User: How does this 65-residue minibinder sit on its target, the 16S rRNA methyltransferase RsmD from a Rhodobiaceae bacterium?

Target: MRVVSGKYSGKRLYSPKGRKTRPTTDRVKETLFNLLENSIKINFKDQNILDIFAGSGALGIESLSRGANFCTFVDNSHIAHTNILKNINSLKIESRCELIKTDILGIPKFIKNTLRKIDIVFADPPYKKINLIVKAIKVLSSKGWLKEKVYLVVESAKKEKLQNIEGFDLLVSREVGDSSISIYLSQ

Starting design: MEEEEEIEEELRFYLRFFLRALRKDKDEDESRRLTVYVNNGNGRFVLFELSPSSPSIRSYDEDSR

This is the structural model for those sequences.
């Protein structure tokens, strides 16, 4: 997998499932970010990113490459943190990141400057755990992480598409290969 | 005791990767700092502040400030 666009375009990313670029995965990222920038009209500059179920950190890193301000990566596994560390070290972006090793429902209270509250949440939950996103967003809100207007970007298997999320409006949904991309905005 | 050993192992894990990257890049830029929070299993977090010259550890209880 590679960074598709921005400052780190073309740089390789470490991944548990492959060192080589897989067209579907890069295509999913390209489609997702095209929707964000061109359909929804997000400018990544000054945006704070939260990548829950971060895995390799690919979505958060792509956002940083496109000019995002800061990215918090959340994952409970050492394997994910190994890949995220390798990637952020390779790109020398340590100071624009933080890592949280936890189950997302155990996320700590937000204690930073309110300017650091999250603008965009990326969620790619484990197979058959799509409903964990609903619980996660409630916990994140109650713990003070989210700006009043926040985007939620869900990548899932095509067969696991989440339809409705309380407190959010679905803006766009797109299928790419075996994946589904859904982008929501808080009400 | 086991909790303290696990925390120390977590620190060694993150610090090893961090220092390896600095050595590989031959780059001692102090701006290459990384904050890591680790849930220790009781709803408490340990905060690692990784830096080229003075990494630090702090215990963090979400009920305190």
């Amino acid at each position: 997998m590679r960074v598709v666009s921005g400052k780190y375009s073309g740089k390789r990313l470490y991944s548990p499932k492959g060192r080589k670029t897989r067209p579907t995965t890069d295509r999913v990222k390209e489609t997702l970010f095209n929707l964000l920038e061109n359909s929804i009209k997000i400018n990544f500059k000054d945006q704070n990113i939260l990548d829950i179920f971060a895995g390799s950190g690919a979505l958060g890193i792509e956002s940083l490459s496109r000019g995002a301000n800061f990215c918090t990566f959340v994952d409970n596994s050492h394997i994910a943190h190994t890949n995220i560390l390798k990637n952020i070290n390779s790109l020398k972006i340590e100071s624009r990141c933080e890592l949280i090793k936890t189950d997302i429902l155990g996320i700590p209270k937000f204690i930073k400057n309110t300017l650091r509250k999250i603008d965009i949440v990326f969620a790619d939950p484990p197979y058959k755990k799509i409903n964990l996103i609903v619980k996660a967003i409630k916990v994140l809100s109650s713990k003070g992480w989210l700006k009043e207007k926040v985007y939620l970007v869900v990548e899932s298997a095509k067969k696991e598409k989440l339809q409705n999320i309380e407190g959010f409006d679905l803006l766009v949904s797109r299928e790419v290969g075996d994946s589904s991309i859904s982008i929501y905005l808080s009400q | 005791m086991e909790e303290e050993e696990e925390i120390e192992e977590e620190l060694r894990f993150y610090l090893r990767f961090f220092l390896r990257a600095l050595r590989k890049d031959k780059d001692e830029d102090e701006s290459r700092r990384l904050t890591v929070y680790v849930n220790n299993g009781n709803g408490r977090f340990v905060l690692f502040e990784l830096s080229p010259s003075s990494p630090s550890i702090r215990s963090y209880d979400e009920d305190s400030r």

Advisor: All structures and binding effects here are computed, not measured. The binder's first strand pairs with the target's backbone at L99 and K101. Its helix lies along a target helix, with binder E10, F13, Y14, F17 and A21 covering target H78 through N89. Binder R32 and E62 form salt bridges with target E94 and K143, respectively. Each trial modifies the best design so far, called the parent.

User: The first trial changes N to L at position 40 and F to W at position 45. Binder N40 has no lasting target contact, while F45 rests on target T102 and P108. Is this likely to harm binding?

Advisor: No, it is predicted to help, and this becomes the parent. Binder W45 keeps those contacts and adds target I100, while L40 stays off the target. The larger ring plausibly covers this mostly nonpolar patch better, though neither replacement is tested alone.

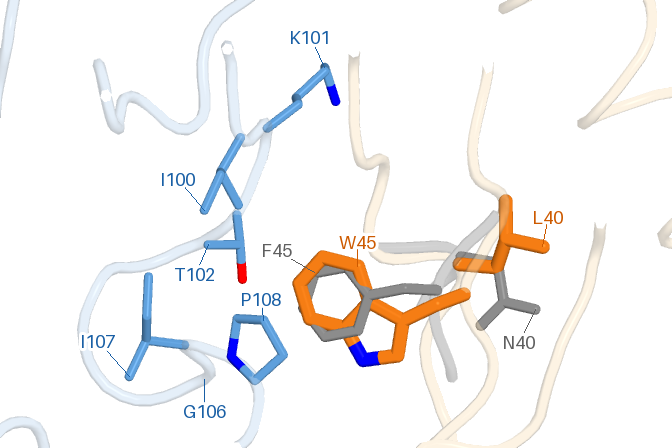
F to W at position 45 and N to L at position 40, with old side chains gray, new ones orange, and target residues including I100, T102 and P108 blue. In every panel, a dashed line is a polar contact in that particular model; the text follows the consensus of the predictions, so the two can differ.

User: Binder D25 grazes target N89 and K92, binder D27 grazes that same lysine, and binder V36 sits against target L99. How would D to E at positions 25 and 27, plus V to I at position 36, change engagement?

Advisor: Predicted engagement weakens, so the parent stays. Binder I36 still meets target L99, but binder A21 and L34 lose target N89 and I88. Extra bulk at position 36 may nudge the surfaces apart, though the longer acids could contribute.

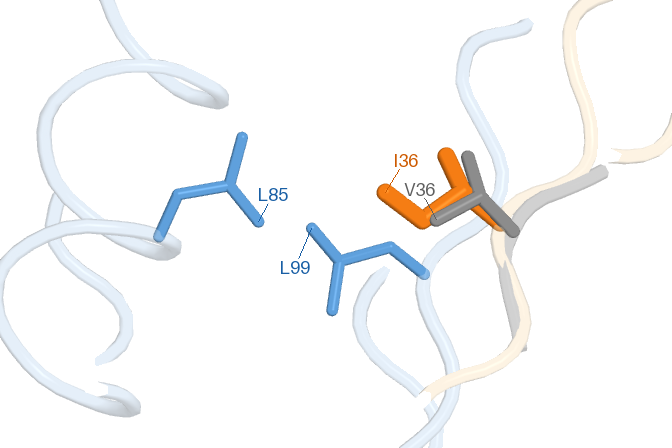
V to I at position 36, with target L85 and L99.

User: Binder Y14 hydrogen-bonds to target H81 and leans on it and target L85. Does Y to F at position 14 improve complementarity?

Advisor: No, modelled binding worsens, and tyrosine stays. Phenylalanine touches both residues but cannot form the hydrogen bond, suggesting that the hydroxyl matters.

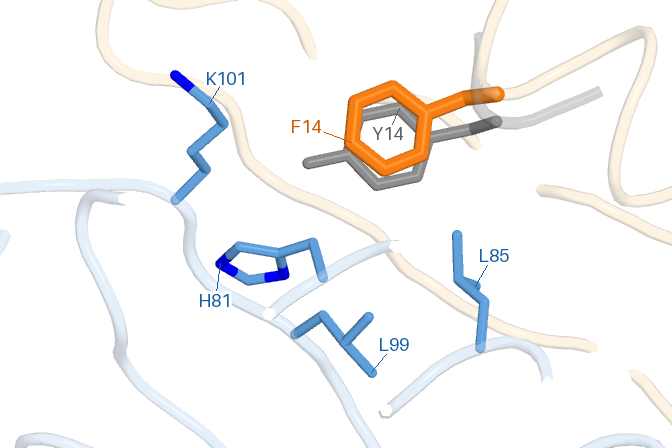
Y to F at position 14, with target H81 and L85.

User: Binder R65 lies near the similarly charged target K109. Explain whether R to K at position 65 gains or loses affinity.

Advisor: Neither; predicted affinity is about the same, and the parent stays. The lysine makes no lasting target contact, so this terminal position probably contributes little.

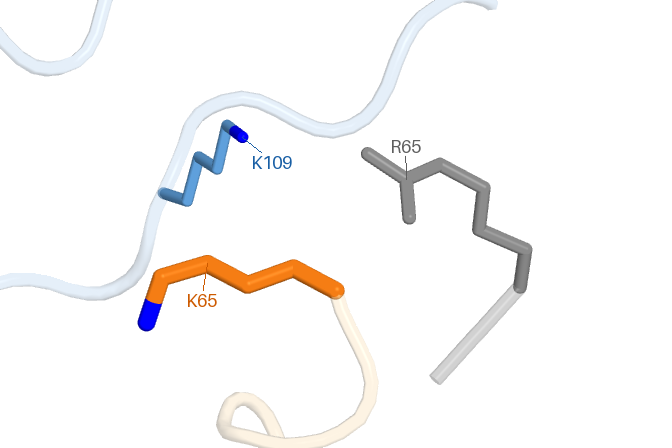
R to K at position 65 near target K109, with the old binder laid onto the new pose.

User: Binder F18 brushes target N89 and E94, and binder L34 nestles among target I88, E94 and C97. Is F to V at position 18 with L to A at position 34 likely to be harmful?

Advisor: Yes, predicted binding is far worse, and both are dropped. Binder V18 loses touch with the target, and A34 retains only target E94. Shrinking both side chains probably leaves empty space, with each one's share unclear.

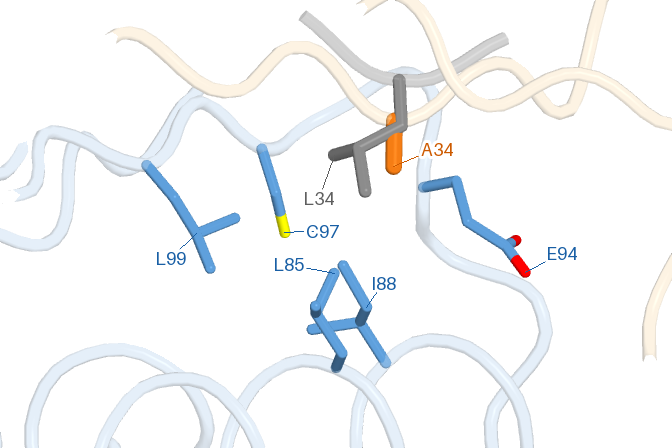
L to A at position 34, with target I88, E94 and C97.

User: Binder T35 makes a backbone hydrogen bond with target L99. How would T to L at position 35 change engagement?

Advisor: Computed engagement is essentially unchanged, so threonine stays. Leucine keeps the bond, as expected for an interaction made by the main chain.

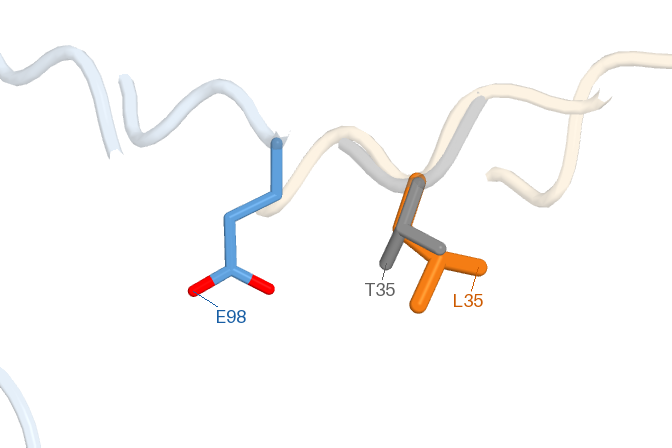
T to L at position 35, with target E98.

User: Binder F17 lies against target T82, L85 and K86. Does F to I at position 17 improve complementarity?

Advisor: Yes, predicted binding improves, making this the parent. Isoleucine keeps target T82 and L85. Binder F18 now reaches target L85, and binder D27 forms a salt bridge with target K92, although some other contacts lapse. The smaller side chain may let the helices settle together better.

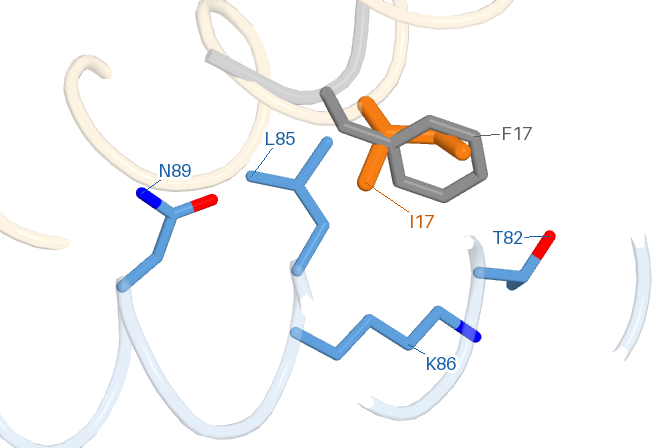
F to I at position 17, with target T82, L85 and K86.

User: Binder L15 is off the interface, while N39 hydrogen-bonds to target T102 and the backbone of target K101. Does L to A at position 15 with N to D at position 39 gain or lose affinity?

Advisor: Neither; expected affinity is roughly conserved, and the parent stays. Alanine also makes no lasting contact, and the similarly shaped aspartate preserves the asparagine's bonds.

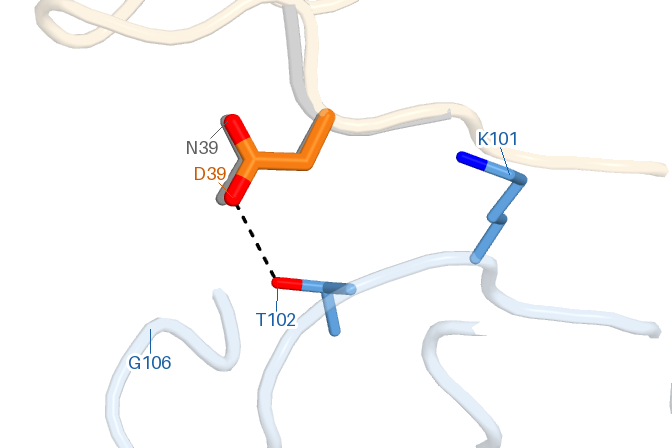
N to D at position 39, with target K101 and T102.

User: Binder I17 touches target T82 and L85, and binder F18 shares the latter. Is I to L at position 17 with F to M at position 18 likely to hurt?

Advisor: Yes, the predicted loss is large, so neither is kept. Leucine holds only target L85, methionine has no stable contact, and the salt bridge to target K92 disappears. Shape seems to matter here beyond hydrophobicity, though either replacement could be responsible.

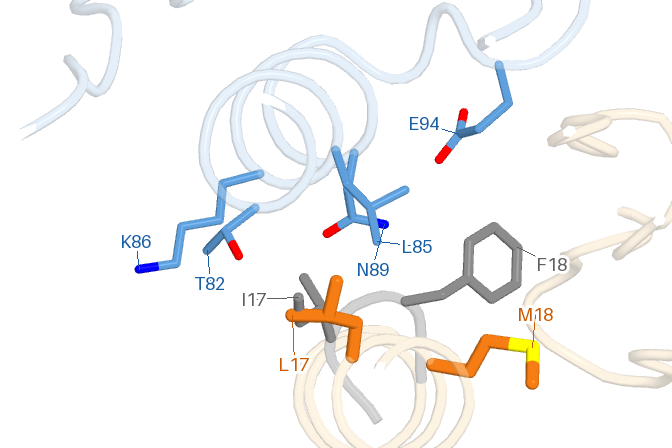
I to L at position 17 and F to M at position 18, with target T82 and L85.

User: Binder F13 meets target H78 and T82, binder D27 pairs with target K92, and binder L34 contacts target E94, C97 and L99. How would F to V at position 13, D to S at position 27 and L to I at position 34 change engagement?

Advisor: Modelled engagement weakens, and the parent stands. Valine only skims its partners, serine loses the salt bridge, and isoleucine trades target L99 for I88 and E98. Any of these could account for the decline.

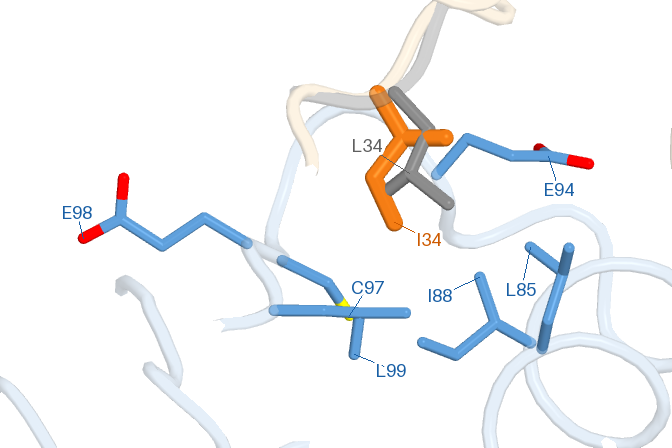
L to I at position 34, with target I88, E94, C97 and E98.

User: Binder S31 lightly touches target S95. Does S to D at position 31 improve the fit?

Advisor: No, predicted binding worsens, so serine stays. Aspartate makes the same faint contact, and the contacts do not explain the loss.

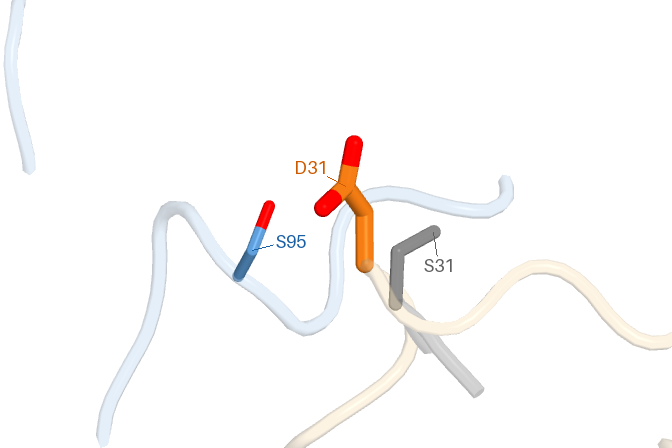
S to D at position 31, with target S95.

User: Binder E10 hydrogen-bonds to target H78 and pairs with target K101. Binder V36 touches target L99, and binder N39 bonds to target K101 and T102. Explain whether E to R at position 10, V to T at position 36 and N to D at position 39 together gain or lose affinity.

Advisor: Predicted affinity falls sharply, and the parent is retained. The binder cannot be placed reliably, so its contacts are unknown. A positive charge near target K101, or a hydroxyl against target L99, might be at fault. The aspartate is less suspect, being tolerated in an earlier trial.

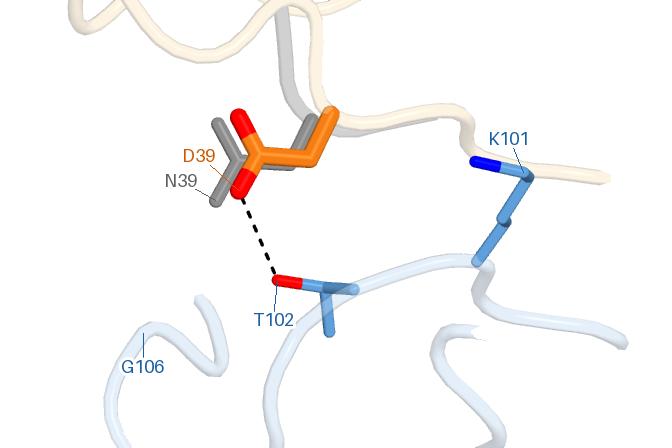
N to D at position 39, with target K101, T102 and G106.

User: Binder V36 rests on target L99, while binder E62 touches target P108, bonds to the K109 backbone and pairs with K143. Is V to A at position 36 with E to V at position 62 likely to be harmful?

Advisor: Yes, it is predicted to weaken binding, and both are dropped. Alanine hardly reaches target L99, and valine holds none of the glutamate's contacts. Lost packing and lost charge pairing may both contribute.

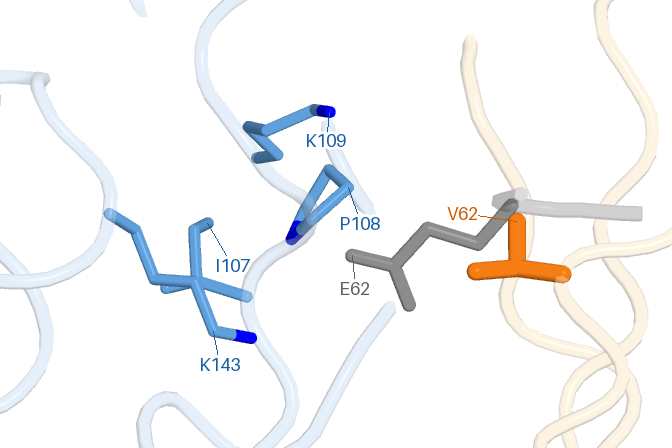
E to V at position 62, with target P108, K109 and K143.

User: Binder R32 bonds to the backbone of target N89, lies along target K92 and pairs with target E94. How would R to Y at position 32 change engagement?

Advisor: Computed engagement weakens greatly, so arginine stays. Tyrosine touches target E94 without the salt bridge or hydrogen bond, and contacts along the binder's helix also vanish. Arginine's reach and charge appear to anchor this region.

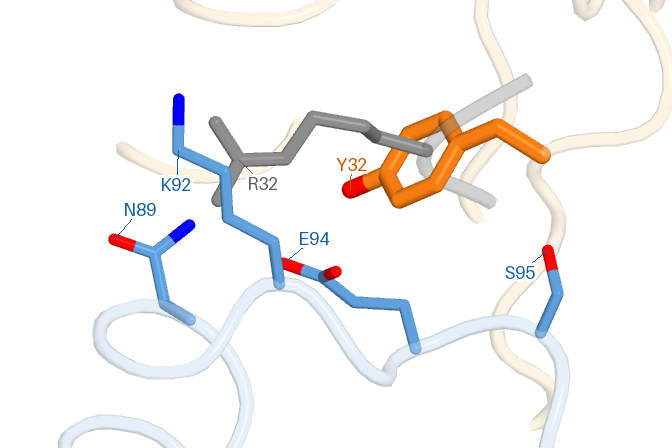
R to Y at position 32, with target N89, K92 and E94.

User: Binder F18 leans on target L85. Does F to K at position 18 improve complementarity?

Advisor: No, predicted binding is far worse, and phenylalanine stays. Lysine gains a salt bridge with target E94 but leaves target L85. The charge pair apparently cannot make up for the ring's nonpolar bulk.

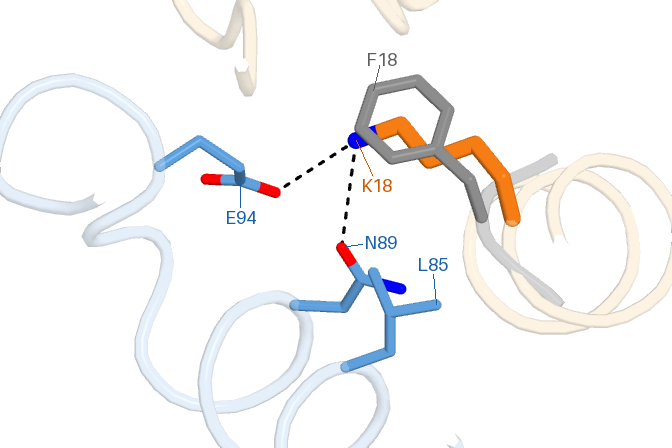
F to K at position 18, with target L85 and E94.

User: Binder F13 covers target H78 and T82, and binder R65 grazes target K109. Does F to L at position 13 with R to E at position 65 gain or lose affinity?

Advisor: It loses a great deal of predicted affinity, so the parent stays. Leucine only brushes target H78, and glutamate finds no stable partner. The missing ring is the likelier cause, but the charge reversal is not tested separately.

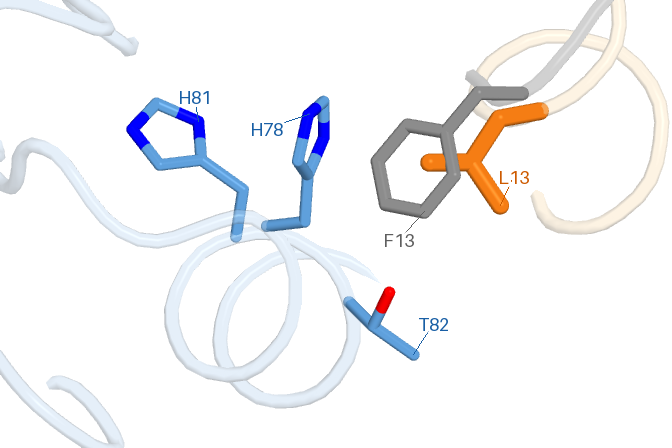
F to L at position 13, with target H78 and T82.

User: Binder L11 and F48 lack lasting target contacts, while N39 bonds to target K101 and T102. Are L to F at position 11, N to D at position 39 and F to I at position 48 likely to harm binding?

Advisor: No, they are predicted to help, and all are carried forward. Binder D39 keeps the same bonds, F11 and I48 stay off the target, and binder E10 loses its salt bridge with target K101. The contacts do not explain the gain; better packing within the binder is one possibility.

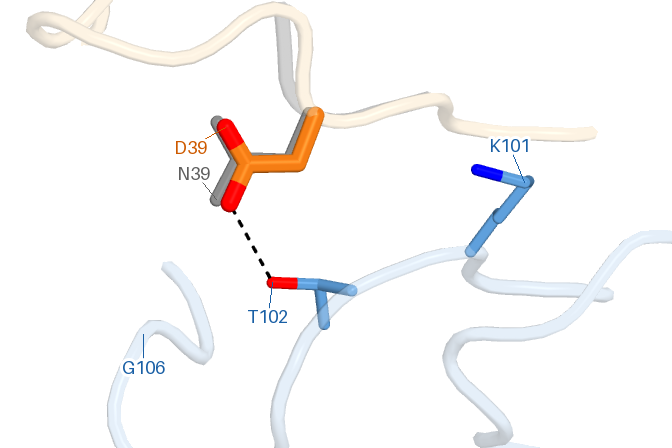
N to D at position 39, with target K101 and T102.

User: Which design is best overall?

Advisor: This latest one, whose predicted binding is far better than the starting design's, with a confidently modelled interface. It carries F11, I17, D39, L40, W45 and I48.

Final design: MEEEEEIEEEFRFYLRIFLRALRKDKDEDESRRLTVYVDLGNGRWVLIELSPSSPSIRSYDEDSR

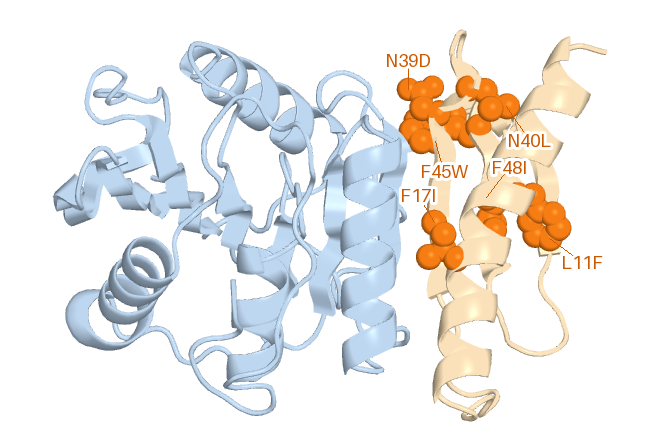
The whole final complex, with the target pale blue, the binder pale orange and side chains that differ from the start as orange spheres.

User: What does this target want from a binder?

Advisor: The predictions favor a strand paired with the backbone of target L99 and K101, with binder L34 and V36 supplying close nonpolar packing and W45 covering target I100, T102 and P108. On the binder's helix, they favor aromatic rings at positions 13 and 18, isoleucine at 17, and a tyrosine at 14 bonding to target H81. Around the edge, they favor binder R32 opposite target E94, and acids at binder positions 10, 27 and 62 near target H78, K92 and K143, respectively.

The evidence is cleanest for binder positions 14, 17, 18 and 32, each changed alone; the other preferences rest on combined replacements. Positions 35, 39 and 65 tolerate some change. The predictions disfavor aspartate at 31, shrinking the side chains at 13, 34 or 36, removing the arginine at 32, and trading the ring at 18 for a charge, even one that forms a salt bridge.